The target is a Tyr recombinase domain-containing protein from Weeksellaceae.

Target sequence: MTAELDLNEIDHTCRQIRDDIIINYPYYKSHVHFLYYYGCRIGELFNYRISYDANSDKLLIDPQKKNNVRSLTIVSFDTLPMLEELQLKQDIQHINKRNLQRIIEKVNIYRNLKTGNKKIGAHLFRHNWIKKQVAAGKQFEEINQLLGYTSQSIQDTYLTSKIYY

Starting binder sequence: SEEEEREMERLIREMERLKDENPEIAETLRVALRYARKITTLAALRRHVEKLVAFWERLQREEAARRQ

This is the structural model for those sequences.
Amino acid sequence: MTAELDLNEIDHTCRQIRDDIIINYPYYKSHVHFLYYYGCRIGELFNYRISYDANSDKLLIDPQKKNNVRSLTIVSFDTLPMLEELQLKQDIQHINKRNLQRIIEKVNIYRNLKTGNKKIGAHLFRHNWIKKQVAAGKQFEEINQLLGYTSQSIQDTYLTSKIYY
Amino acid sequence: SEEEEREMERLIREMERLKDENPEIAETLRVALRYARKITTLAALRRHVEKLVAFWERLQREEAARRQ
């Protein structure tokens, strides 16, 4: 029994997962907020330096060891306290991205979402964010810049993948 | 310029007033104000303040709707 989800159904599912995590795993509130609103890779929340430059009004995601810093315009001032919470948690060594990956999969288990034959975990949020940028009329090149990619293949995978119940 | 610096100081004082008047969102306003003090040009500070005012206006509309 398989039904393909449209963009609105994907976004609704992402909001449900976000809200479940905020309620049941509040330690990860800032992480899931950034996954949903900025399309962050989960590793970016743990292994990259995230900061805000008020002069340019840009959220900066900096890999520290590479020179491909990506930048995004902030969505709302609501995100600034969340950024500070996230930054504090990035300084705490016992925070584990694998725990958040497992939590997202656990919260999503009864939805049983797939791409192809594989379950979708944290990258569901990134699929949702990319599809919303396309729906908003952004060009592939602009989306690529926002994602910090120099390779087209990963972006094509995200844009062409279908999500099933 | 000195004129731009005076206007930037005025905008900072406006943000301080907004923070004092809205204790229920003081954390967000405190953080927004801290970033505003790091801004170095009038154009950037105006954008920052405009976004802050728009955020505050949205919250006022949402609060009014809940009290209906």

All structures and binding outcomes described here are computed predictions, not measurements.

## Round 1: positions 44 and 48

Following A44→L and H48→D, the complex with the target is predicted to be far less stable. In the starting design, both residues lie in the binder's third helix, A44 against target N55 and H48 against target F77. The variant cannot be placed reliably, so any explanation is an inference. Leucine may crowd the N55 loop, while aspartate puts a charge beside a nonpolar ring. The starting binder remains the working design.

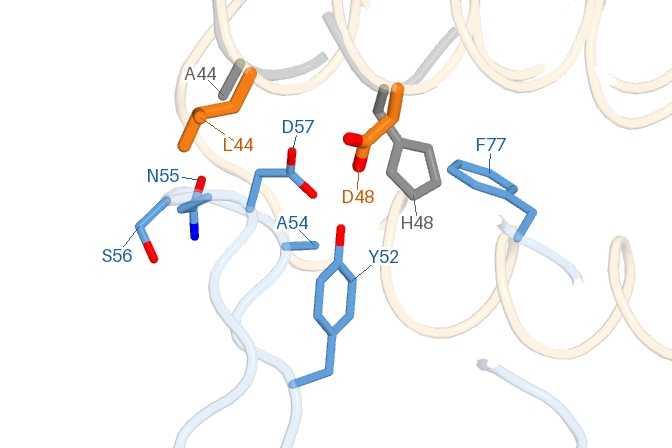
A44→L and H48→D overlaid on the earlier pose near target N55 and F77, with old side chains gray, new ones orange and target residues blue. Here and below, any dashes link polar atoms that lie close in one sampled model; the description keeps to bonds found in a majority of the models.

## Round 2: positions 39 and 55

In the variant with I39→Y and F55→V, predicted recognition of the target is much poorer than in the working design. Binder I39, in the loop between the second and third helices, rests on target A54, and binder F55, in the third helix, meets target F77 and D78. No dependable pose emerges. Tyrosine may fit the loop contact badly, or valine may cover too little of F77. Neither is kept.

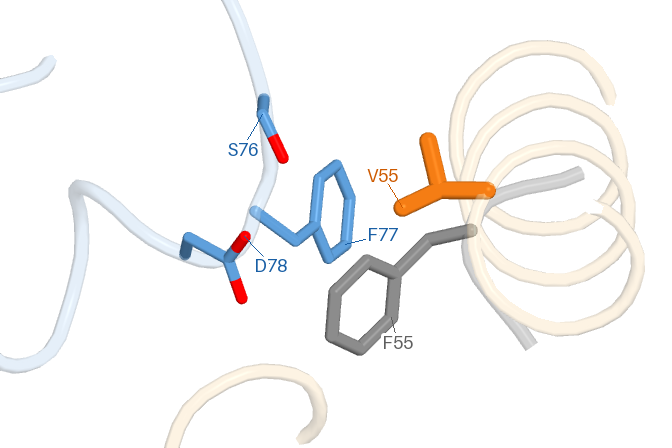
F55→V overlaid on the earlier pose beside target S76, F77 and D78.

## Round 3: positions 35 and 58

With Y35→K and R58→H, the binder's predicted grip is far looser than before. Y35 projects from the second helix onto target Y52, A54 and L80, whereas R58, in the third helix, only grazes target S76 and D78. The variant's placement is uncertain, but a charged lysine seems a poor substitute for a ring on that largely nonpolar patch. The pair is dropped.

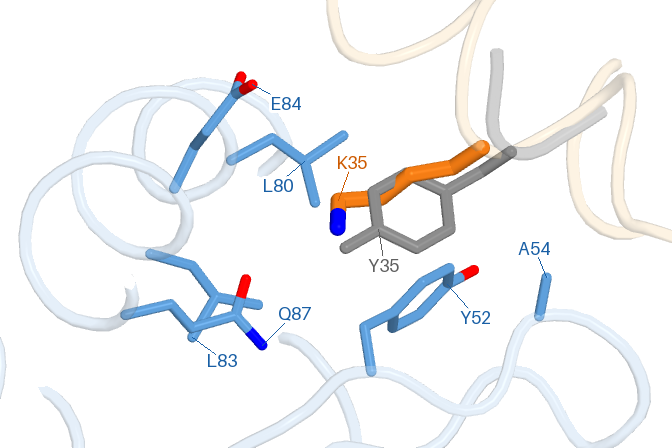
Y35→K with target Y52, A54 and L80.

## Round 4: positions 35 and 39

Following Y35→G and I39→Y, the modelled complex is much less stable, and both replacements are discarded. The original binder residues share a contact with target A54, and the variant has no well-defined binding position. Glycine removes the side chain that also reaches target Y52 and L80, and it tends to destabilize helices. However, I39→Y also appears in round 2 and could account for the loss here.

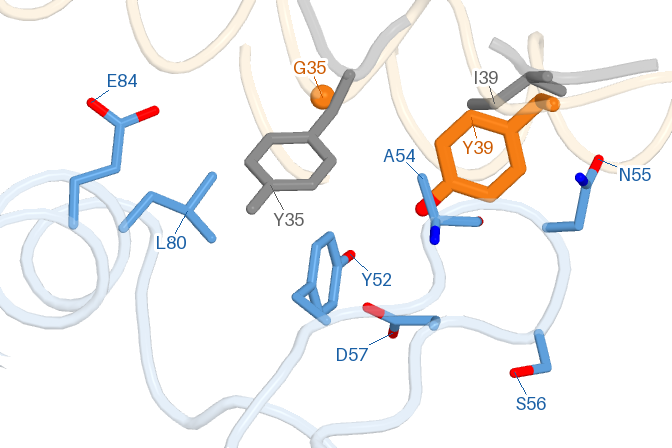
Y35→G and I39→Y overlaid on the earlier pose near target Y52, A54, N55 and L80.

## Round 5: positions 39 and 58

In the variant with I39→E and R58→F, computed recognition falls far below that of the working design. Its contacts cannot be assigned with confidence. Glutamate offers a charge to the methyl group of target A54, which isoleucine suits better. Phenylalanine, meanwhile, removes a positive charge near the acidic target D78. Either mismatch could matter, and neither replacement stays.

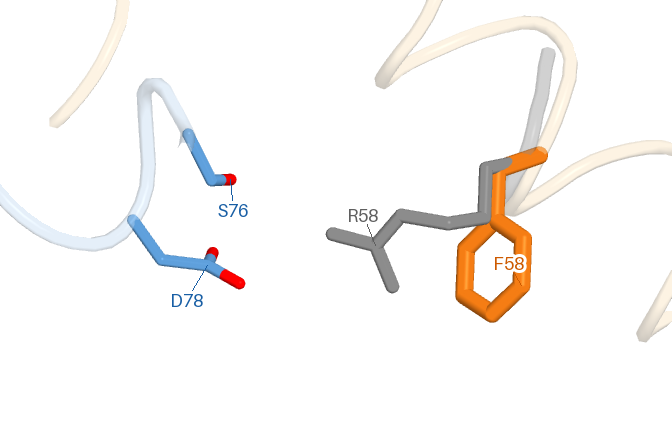
R58→F overlaid on the earlier pose beside target S76 and D78.

## Round 6: positions 31 and 35

With V31→I and Y35→N, the predicted grip is about as tight as before. In the binder's second helix, isoleucine retains valine's contacts with target L80 and E84 and adds P81. Asparagine still touches target Y52 and A54 but no longer reaches L80, and binder R47 loses its hydrogen bond to the backbone of target N55. A gain and a loss may cancel here, though a ring at position 35 is evidently not essential in the model. The working design is unchanged.

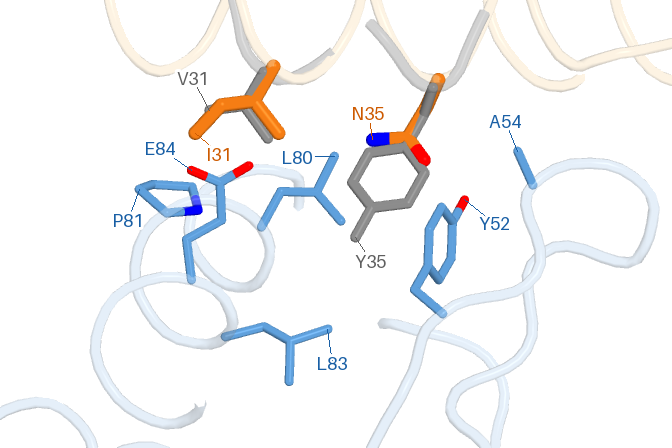
V31→I and Y35→N with target Y52, A54, L80, P81 and E84.

## Round 7: positions 39 and 44

Following I39→H and A44→H, the predicted stability of the complex drops sharply. The original side chains meet neighbouring residues of one target loop, A54 and N55. The variant yields no trustworthy pose, but rigid, polar rings may be hard to accommodate where nonpolar side chains sit close to that loop. Both are set aside.

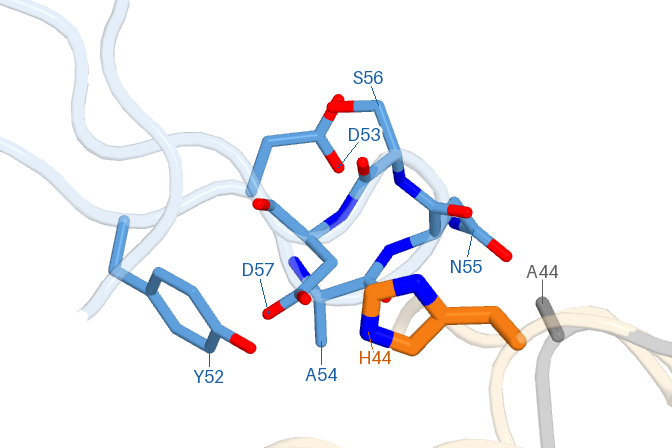
A44→H overlaid on the earlier pose beside target A54, N55, S56 and D57.

## Round 8: positions 30 and 51

In the variant with R30→M and K51→T, recognition is predicted to be much poorer than in the working design. R30, in the second helix, only brushes target E84. K51, in the third, lies against target F77 and D57 and forms a salt bridge with the latter. Although the new pose is unresolved, a short, neutral threonine could not supply that bridge, and both replacements remove positive charge near target acids. Neither is carried forward.

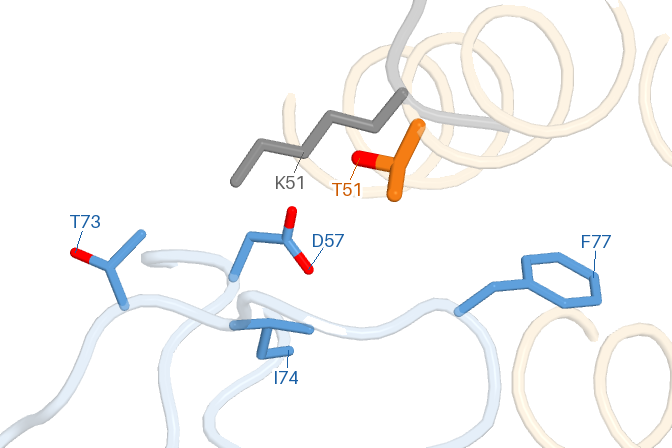
K51→T with target D57, I74 and F77.

## Round 9: positions 30 and 55

With R30→P and F55→M, the modelled grip is far looser than before, and the pair is dropped. No reliable pose is available to compare. Binder R30 contributes little direct contact, but proline there could distort the helix that presents T28, V31 and A32 to the target. Methionine keeps binder position 55 nonpolar while giving up the flat ring that meets target F77.

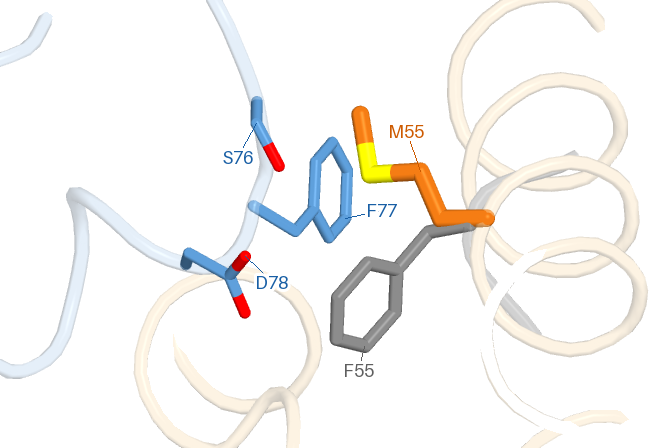
F55→M overlaid on the earlier pose beside target S76, F77 and D78.

## Round 10: positions 31 and 56

Following V31→I and W56→L, the complex is predicted to be more stable. Isoleucine again adds target P81 to the contacts with L80 and E84, this time with binder Y35 in place. Its extra carbon plausibly fills out the fit against this target helix. Binder position 56, in the third helix, has no lasting target contact as either tryptophan or leucine, but an indirect contribution remains possible. Both replacements enter the working design.

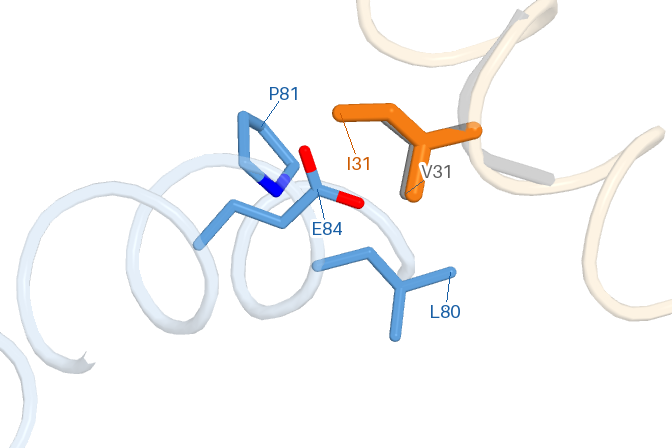
V31→I with target L80, P81 and E84.

## Round 11: positions 39 and 44

In the variant with I39→V and A44→V, predicted recognition is far poorer than in the working design. The valines still touch target A54 and N55, respectively. Further along, however, binder H48 loses target F77 and binder K51 loses target I74. Small changes of shape at the loop may therefore shift how the third helix sits. I39 and A44 are retained.

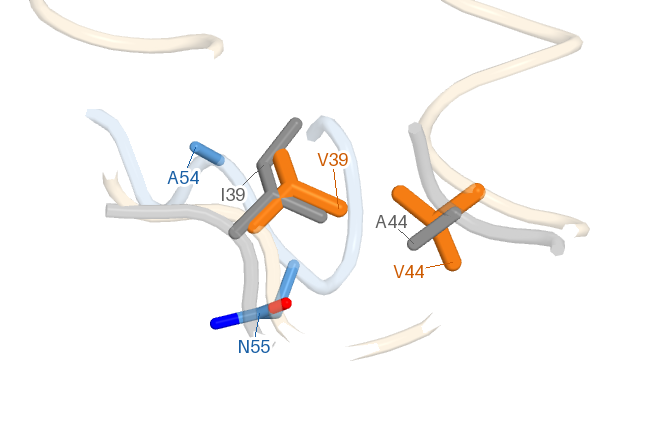
I39→V and A44→V with target A54 and N55.

## Round 12: positions 28 and 34

With T28→S and R34→Q, both in the second helix, the computed grip is much looser than before. Threonine rests against target F77 and P81, whereas serine, lacking its methyl group, only skims these and D78. Neutral glutamine loses arginine's salt bridge to target E84 and makes no persistent contact. Binder R30 forms a bridge to E84 instead, apparently without making up the loss. Neither replacement is kept.

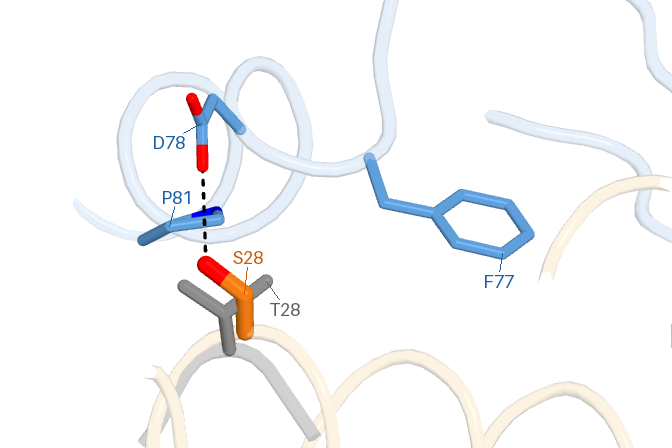
T28→S with target F77, D78 and P81.

## Round 13: positions 44 and 55

Following A44→P and F55→V, the modelled complex is far less stable. The contacts that these positions make with target N55 and with F77 and D78 give way to an uncertain pose. Proline may disturb the early part of the third helix, and valine, as in round 2, offers F77 less surface than phenylalanine does. The working design stands.

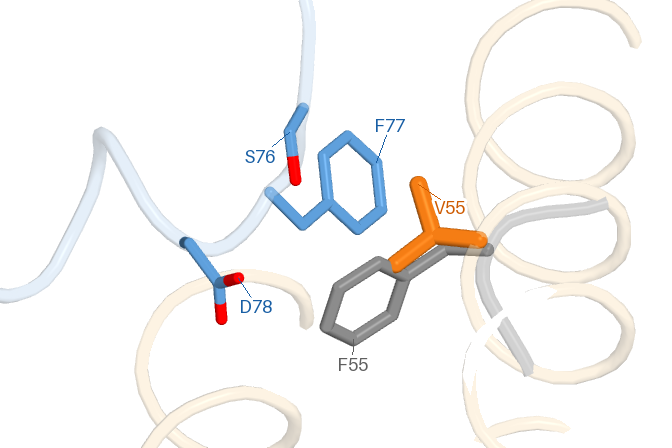
F55→V overlaid on the earlier pose near target S76, F77 and D78.

## Round 14: positions 49 and 52

In the variant with V49→A and L52→A, predicted recognition is improved over the working design. Both sites lie in the binder's third helix. Position 49 has no regular target contact before or after, and position 52 touches target F77 as either leucine or alanine. These contacts do not explain the gain. Alanine favors helices and might also let the F77 ring settle more comfortably. Both replacements are carried forward.

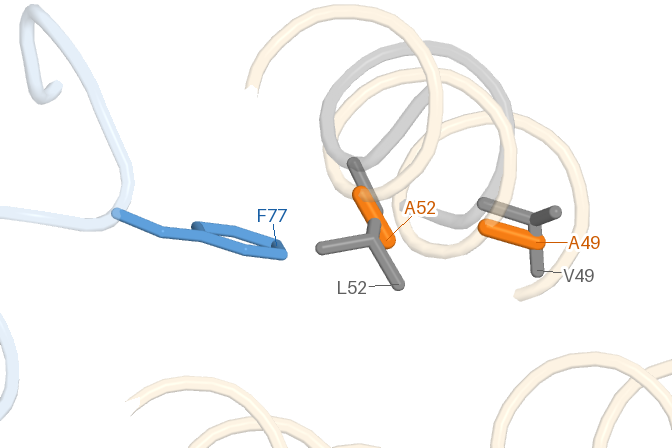
V49→A and L52→A with target F77.

## Round 15: positions 31 and 38

With I31→L and K38→L, the predicted grip is far looser than before. Binder I31 sits against target L80, P81 and E84, while K38, later in the same helix, makes only glancing contact with target N55. The variant cannot be positioned with confidence. Leucine matches isoleucine in size but branches differently, which may spoil the fit at 31, and at 38 it brings a nonpolar group near a polar loop. Both are discarded.

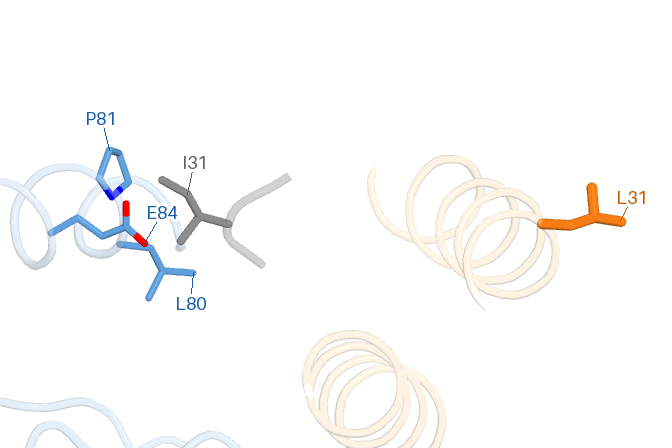
I31→L overlaid on the earlier pose beside target L80, P81 and E84.

## Round 16: positions 28 and 51

Following T28→M and K51→W, the complex is predicted to be much less stable. The original binder residues both touch target F77, and the variant has no settled pose. Larger side chains may crowd that ring. Tryptophan also forfeits the salt bridge to target D57, as threonine does in round 8, which suggests that the charge matters. T28 and K51 stay.

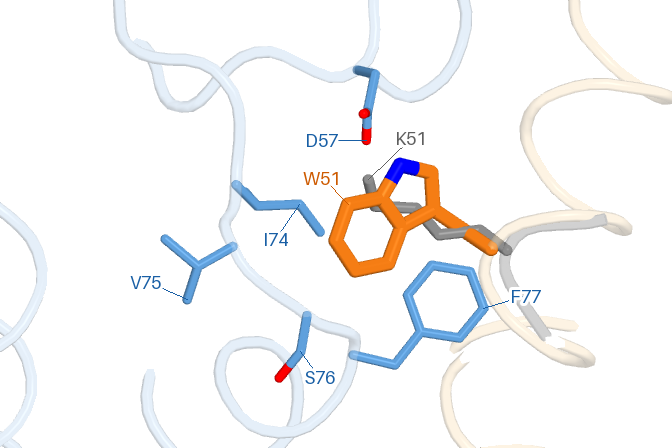
K51→W overlaid on the earlier pose near target D57, I74 and F77.

## Round 17: positions 31 and 44

In the variant with I31→V and A44→M, modelled recognition is far poorer than in the working design. Valine gives up target P81, while methionine extends beyond target N55 to S56 and D57. Binder K38 gains a backbone hydrogen bond with N55, but binder R47 loses its bond to that residue's backbone. The longer side chain may be rearranging the loop contact, so broader contact need not mean a better fit. The pair is dropped.

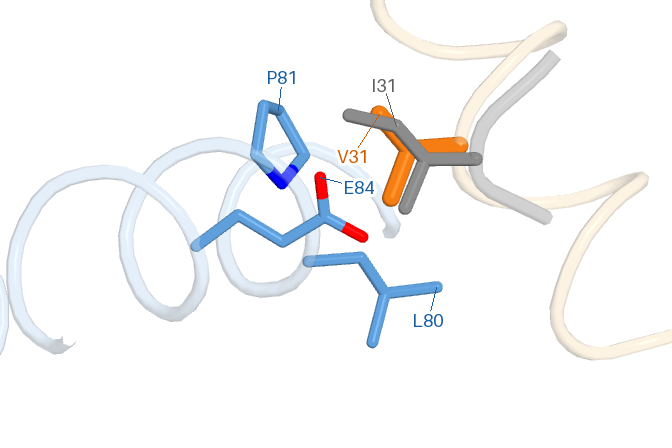
I31→V with target L80, P81 and E84.

## Round 18: positions 35 and 58

With Y35→S and R58→M, the predicted grip is looser than before. Serine keeps target Y52 but loses A54 and L80. In the current working design, R58 forms a salt bridge with target D78, and methionine leaves no stable contact in its place. Binder H48 newly touches target Y52, which seems insufficient to offset the lost packing and charge pairing. Neither replacement is adopted.

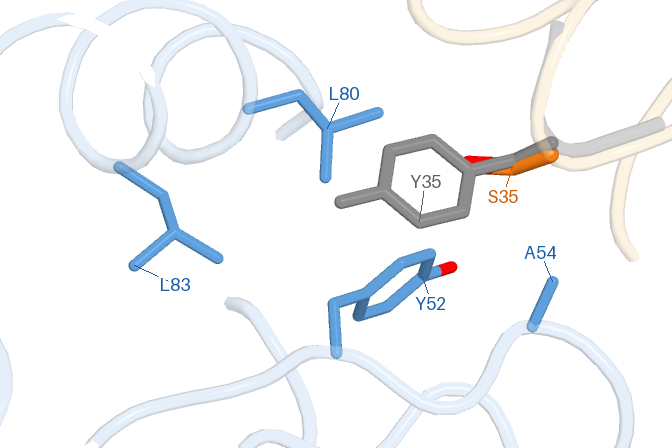
Y35→S with target Y52, A54, L80 and L83.

## Round 19: positions 31 and 39

Following I31→V and I39→W, the computed complex is far less stable, and the working design is retained. The variant has no clear pose. Valine shortens the side chain that reaches target P81, but earlier designs with V31 do adopt a defined pose. Suspicion therefore leans toward the bulky tryptophan, where isoleucine had met target A54.

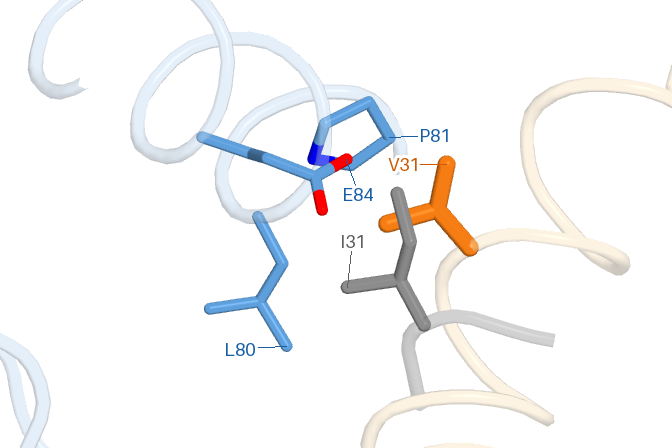
I31→V alongside target L80, P81 and E84.

## The resulting design

The best design overall comes from round 14 and carries V31→I, V49→A, L52→A and W56→L. It is predicted to bind far better than the starting binder, with a confidently modelled interface.

Final binder sequence: SEEEEREMERLIREMERLKDENPEIAETLRIALRYARKITTLAALRRHAEKAVAFLERLQREEAARRQ

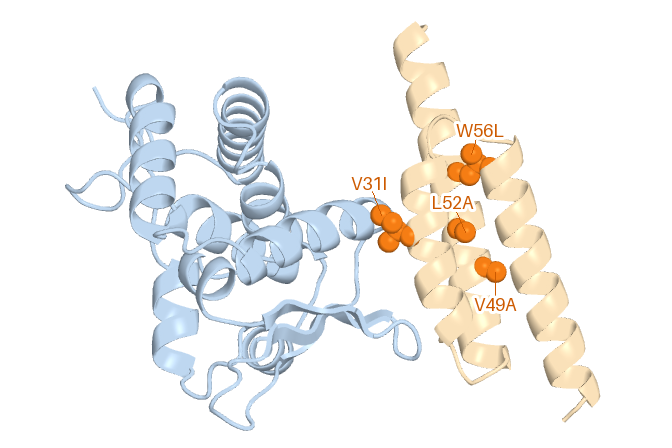
The whole final complex, with the target pale blue, the binder pale orange and side chains that differ from the start shown as orange spheres.

The predictions favor a binder that surrounds target F77 with modest side chains at T28, A32 and A52, together with H48, K51 and the ring of F55. Beside them, isoleucine at binder position 31 spans target L80, P81 and E84. Binder Y35 covers target Y52, A54 and L80, although asparagine is tolerated there alongside I31.

At the target's A54 and N55 loop, the predictions favor I39 and a small A44, with binder T40 and R47 supplying hydrogen bonds to N55. The target's acids are matched by long, positive side chains: binder R34 with E84, K51 with D57, and R58 with D78. Binder E27 remains close to the like charge of target E84, a possible weakness that no round tests.

Because every replacement comes in a pair, these preferences are inferences. On that footing, the predictions argue against changing the size or polarity of binder positions 39 and 44, giving up the ring at 55, neutralizing the salt bridges, or placing proline in the contact helices.